# Reviewing a minibinder against a Pandoraea zinc-dependent protease

A tyrosine, offering both an aromatic face and a hydroxyl, stood on a helical surface rich in leucine and alanine. That surface belonged to the target, a TPR-containing zinc-dependent protease from Pandoraea, whose sequence here may represent a single domain.

Target sequence: MTSPKKSRPRLDPQQVTLALFLAHTYLEYHLPAKANALLHALQVSGAATGNVYVLRAIALVRMEKPEQALALLDEAALKGELAPGYHLVRAQALAVSGRHGEATEAFRCFMDSPESAYAPETPGQGILRDRRISQD

Starting 76-residue minibinder: MSKEAFIQFVKELLEVYETNVEMVNEAIGDPEVEKRALKELKEFKEELMRKAENGEINPVEALKMVLEKIYKLLFN

All structures and binding effects were predicted rather than measured, and may be mistaken.

The binder's first helix lay against target Tyr26, Lys34, Leu38, Ala41 and Val44. Its third helix ran from the target's Pro9–Asp12 loop toward Leu18 and Leu22. Each step mutated the baseline, the best binder up to that point.

## 1. Positions 63, 64 and 67

L63N, K64Y and L67D together ranked far lower than the starting design, and left no reliable pose. In the third helix, binder Leu63 had packed against target Leu11 and Ala41, and Leu67 against Gln15, Leu18 and Ala19. Binder Lys64 had formed a salt bridge with target Asp12 and hydrogen bonds to Gln15 and the Arg10 backbone. Placing polar groups on a largely hydrophobic surface was a plausible cause, though no mutation was isolated.

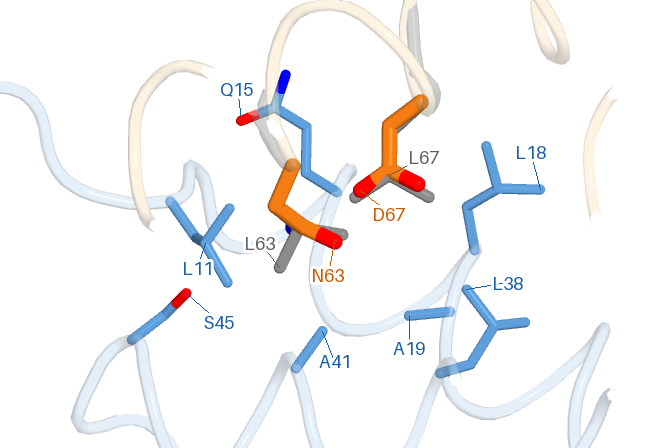
L67D and L63N laid onto the earlier pose near target Leu11, Leu18 and Ala41, with old side chains gray, new ones orange and target residues blue. Dashes in these pictures mark polar contacts in a single prediction; the discussion ignores those that don't recur across predictions.

## 2. Positions 15 and 59

E15R with P59T was predicted to impair binding severely. Binder Glu15, in the first helix, had grazed target Lys34, while Pro59 packed on target Val44. Arginine may have been repelled by the lysine, and threonine lacked proline's rigid ring at the start of the third helix. Without a dependable pose, neither explanation could be checked.

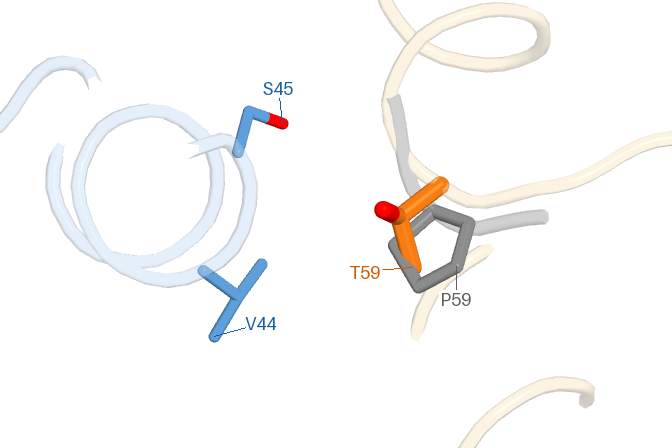
P59T beside target Val44 and Ser45.

## 3. Positions 12, 15 and 71

Predicted binding was weaker after E12A, E15A and Y71L. The new alanines brushed target Ala37 and Lys34, as the glutamates had. Binder Tyr71 had packed on target Leu18, which the smaller leucine scarcely reached. Lost coverage there, or lost negative charge near Lys34, may have outweighed new packing between binder Lys64 and target Leu11.

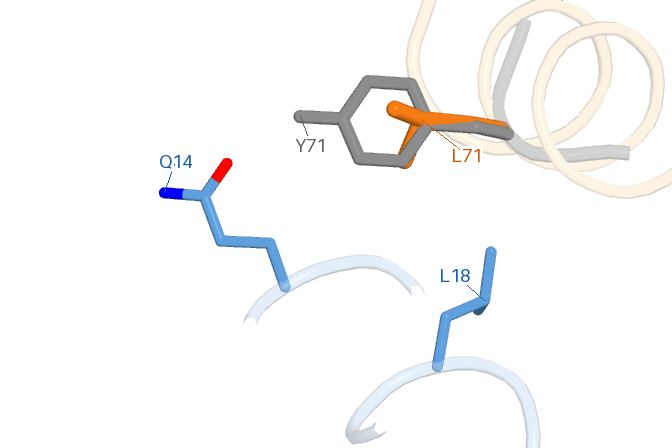
Y71L near target Gln14 and Leu18.

## 4. Positions 64 and 67

K64L and L67V were predicted to diminish binding sharply, and the complex could not be modelled with confidence. Leucine could not reproduce binder Lys64's polar bonds. Valine, shorter and less suited to a helix than Leu67, may have fallen short of target Leu18 and Ala19. The two effects could not be separated.

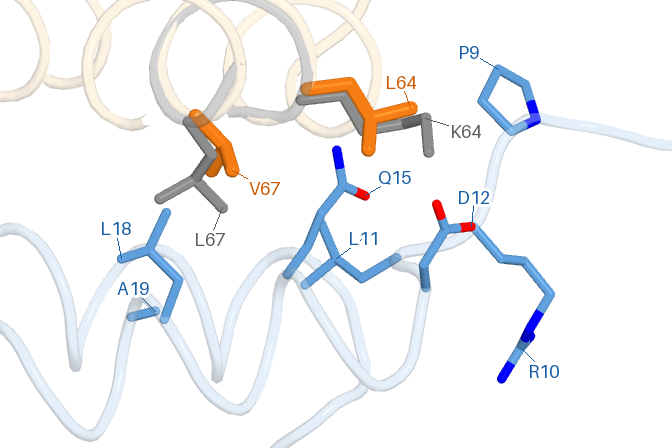
L67V and K64L laid onto the earlier pose near target Asp12, Gln15, Leu18 and Ala19.

## 5. Position 13

L13T alone ranked lower. Binder Leu13 had lightly touched target Ala37, Leu38 and Ala41, whereas threonine grazed only Ala41. A new hydrogen bond from binder Thr19 to target Lys34 did not compensate. The leucine probably supplied useful hydrophobic bulk or supported the first helix.

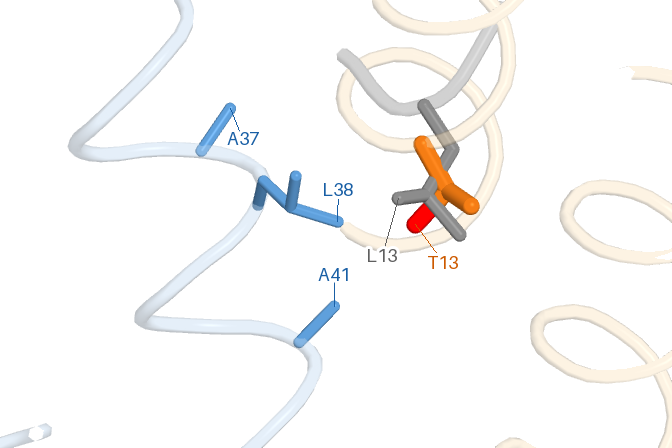
L13T facing target Ala37, Leu38 and Ala41.

## 6. Position 60

V60T was predicted to improve binding and became the baseline. Binder Val60, early in the third helix, had packed on target Pro9, Arg10 and Ser45. Threonine lost Pro9, kept the other contacts and hydrogen-bonded to Ser45. A hydroxyl on a side chain of nearly the same shape apparently suited this partly polar spot.

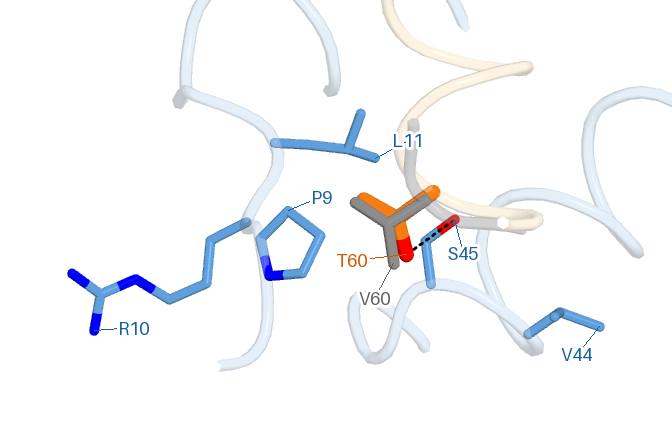
V60T among target Pro9, Arg10 and Ser45.

## 7. Positions 20, 61 and 63

Combining N20V, E61L and L63W made predicted binding much weaker, with no credible pose. Binder Asn20 had hydrogen-bonded to target Tyr26, and Glu61 had packed on target Pro9. Binder Leu63 had nestled among target Leu11, Ala41 and Leu42, where tryptophan was probably too large.

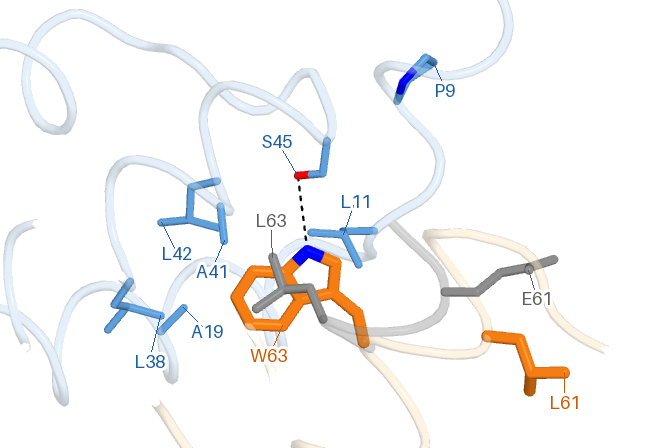
L63W and E61L near target Pro9, Leu11, Ala41 and Leu42.

## 8. Positions 20 and 63

The N20K and L63W variant ranked far below the baseline. Its placement was again uncertain. The shared tryptophan strengthened the suspicion of crowding near target Ala41, but both steps also replaced binder Asn20, and a long, charged lysine beside target Tyr26 could have contributed.

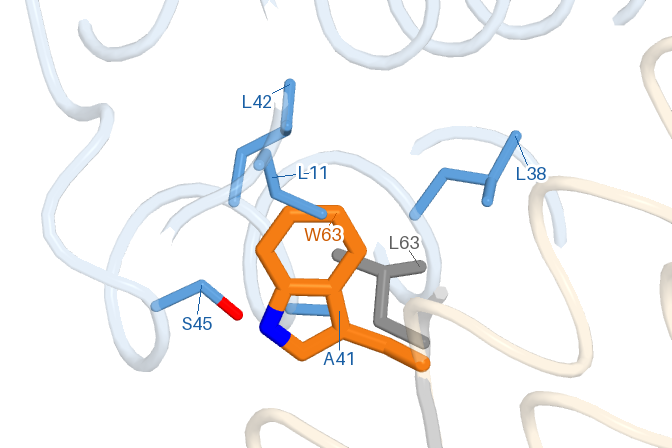
L63W laid onto the earlier pose near target Leu11, Ala41 and Leu42.

## 9. Positions 12 and 61

E12D and E61H left predicted binding essentially unchanged, so the baseline stayed. Binder Asp12 still skimmed target Ala37, and binder His61 packed on target Pro9 as glutamate had. A backbone hydrogen bond between binder Val16 and target Tyr26, present in the baseline, disappeared without evident net cost. Both mutated positions seemed fairly tolerant.

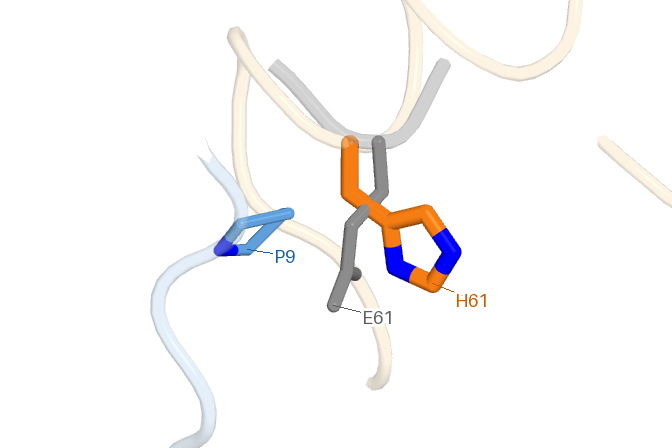
E61H beside target Pro9.

## 10. Positions 27, 28 and 68

A27E, I28T and E68N were predicted to boost binding, and all were carried forward. None of these binder positions, in the first and third helices, held a steady target contact before or after. Binder Lys64 gained packing on target Pro9, but the contacts did not really explain the gain.

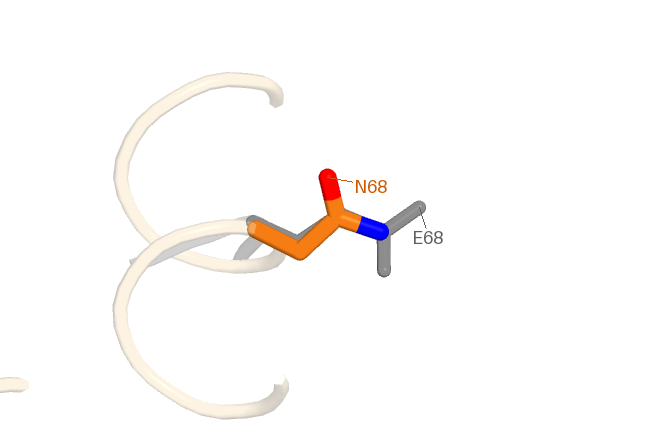
E68N, with no target residue close enough to draw.

## 11. Positions 20 and 64

N20A with K64A ranked higher and formed the next baseline. Binder Ala20 hydrogen-bonded to target Tyr26 through its backbone, replacing asparagine's bond. Binder Ala64 gave up lysine's salt bridge, hydrogen bonds and packing, only brushing target Leu11 and Gln15, and binder Glu61 lost its packing on Pro9.

New packing appeared between binder Glu15 and target Lys34, binder Thr19 and target Tyr26, and binder Thr60 and target Leu11. Small, helix-favoring alanines may have let both helices settle closer, though neither earned individual credit. Lysine's polar bonds were evidently dispensable here, which cast more suspicion on the leucine replacements in steps 1 and 4.

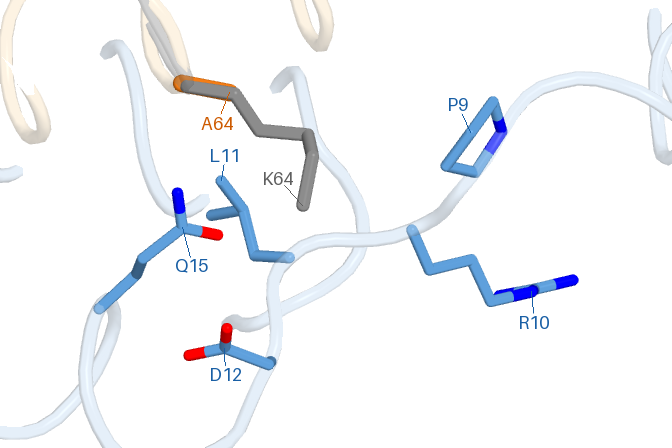
K64A near target Arg10, Leu11, Asp12 and Gln15.

## 12. Positions 20, 60 and 63

Predicted binding became far weaker with A20M, T60F and L63V, and no trustworthy pose remained. Methionine added bulk beside target Tyr26. Phenylalanine may have crowded binder Thr60's place among target Arg10, Leu11 and Ser45, while valine may have underfilled the space binder Leu63 had occupied.

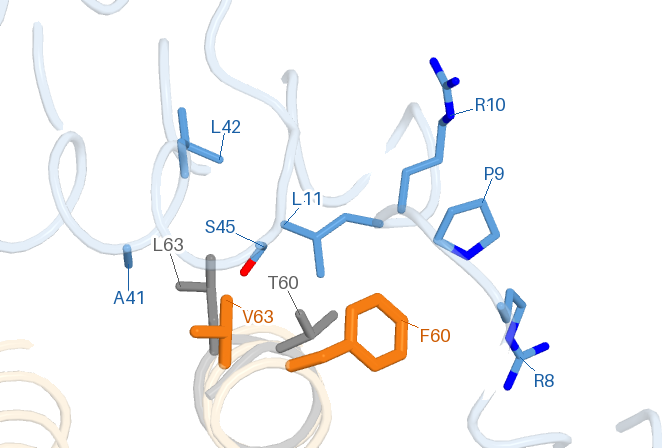
T60F and L63V near target Arg10, Leu11, Ala41 and Ser45.

## 13. Position 16

On its own, V16A was predicted to impair binding greatly. Binder Val16 had packed on target Tyr26, Lys34 and Leu38. Alanine kept the backbone hydrogen bond to Tyr26 but packed only on Leu38, and binder Glu15 lost its packing on Lys34. Valine's branched side chain therefore appeared to anchor the first helix in a way the hydrogen bond could not.

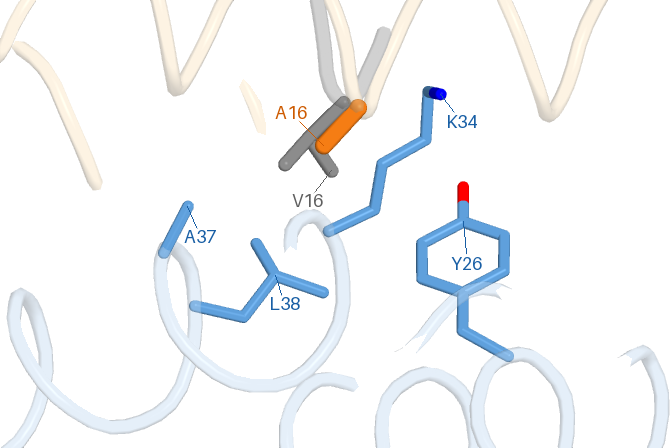
V16A facing target Tyr26, Lys34 and Leu38.

## 14. Positions 20, 61 and 68

A20S, E61H and N68F ranked much lower. Binder Ser20 still hydrogen-bonded to target Tyr26, and His61 grazed target Arg8 as Glu61 had. Binder Asn68 had by then acquired a hydrogen bond to target Gln15, whereas phenylalanine made no lasting contact. Packing between binder Glu15 and target Lys34 also vanished. Since E61H had been tolerated in step 9, the other mutations were likelier causes.

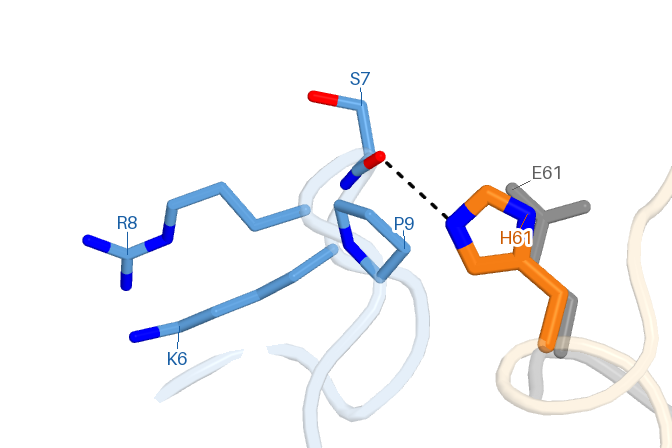
E61H near target Arg8 and Pro9.

## 15. Positions 9, 13 and 61

F9L, L13K and E61D were predicted to diminish binding drastically, leaving the pose unresolved. Binder Phe9 had covered target Ala41 and Val44, and leucine offered less surface. Lysine brought charge to where binder Leu13 had skirted target Ala37 and Ala41. Shortening binder Glu61, which hardly reached target Arg8, seemed a smaller disturbance.

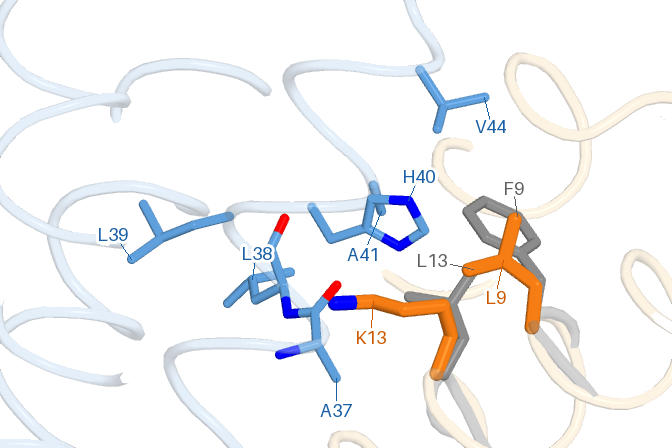
F9L and L13K laid onto the earlier pose near target Ala37, Ala41 and Val44.

## 16. Positions 9, 23 and 60

With F9W, M23Y and T60D, the design ranked far lower and had no convincing pose. Larger rings replaced binder Phe9, against target Ala41 and Val44, and the flexible Met23, against target Tyr26 and Tyr29. Aspartate put a charge where binder Thr60 had packed on target Leu11. Crowding or charge burial could have been responsible.

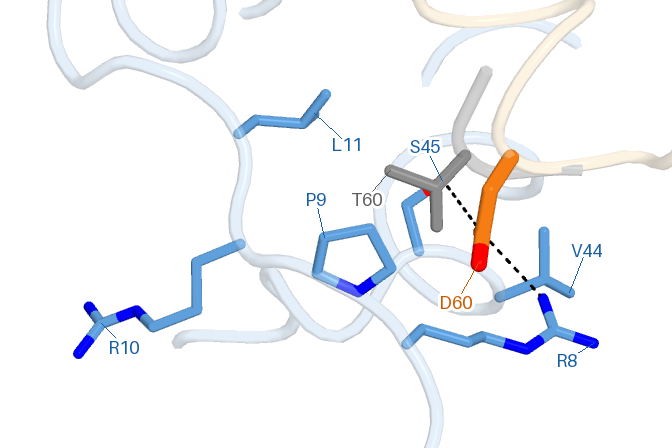
T60D near target Arg10, Leu11 and Ser45.

## The final design

The best design came from step 11 and carried N20A, A27E, I28T, V60T, K64A and E68N. It ranked far higher than the start, with a confidently predicted interface.

Final sequence: MSKEAFIQFVKELLEVYETAVEMVNEETGDPEVEKRALKELKEFKEELMRKAENGEINPTEALAMVLNKIYKLLFN

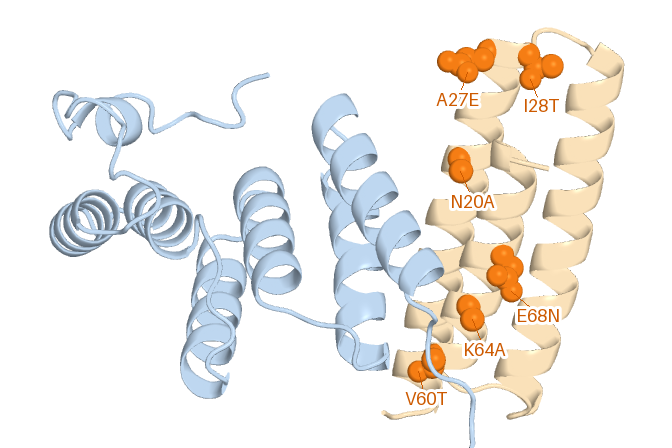
The final complex, with the target pale blue, the binder pale orange and side chains differing from the start as orange spheres.

## What the target wanted

The predictions favored closely fitted hydrophobic side chains. Single mutations supported binder Val16 against target Tyr26, Lys34 and Leu38, and binder Leu13 beside target Ala41. They also favored threonine over valine at binder position 60, although its hydrogen bond to target Ser45 did not persist in the final model.

Combined mutations gave less direct support for keeping binder Leu63 and Leu67 on the target's leucine and alanine surface, Phe9 and Pro59 on target Val44, Met23 by target Tyr26 and Tyr29, and Tyr71 on target Leu18. Alanines at binder positions 20 and 64 were favored as a pair, with Glu15 near target Lys34 and Asn68 near target Gln15. A salt bridge to target Asp12 was not required.

The predictions argued against trimming binder Val16 or Leu13 and, more tentatively, against bulkier residues at binder positions 20, 60 and 63 or charges at 13, 60 and 67.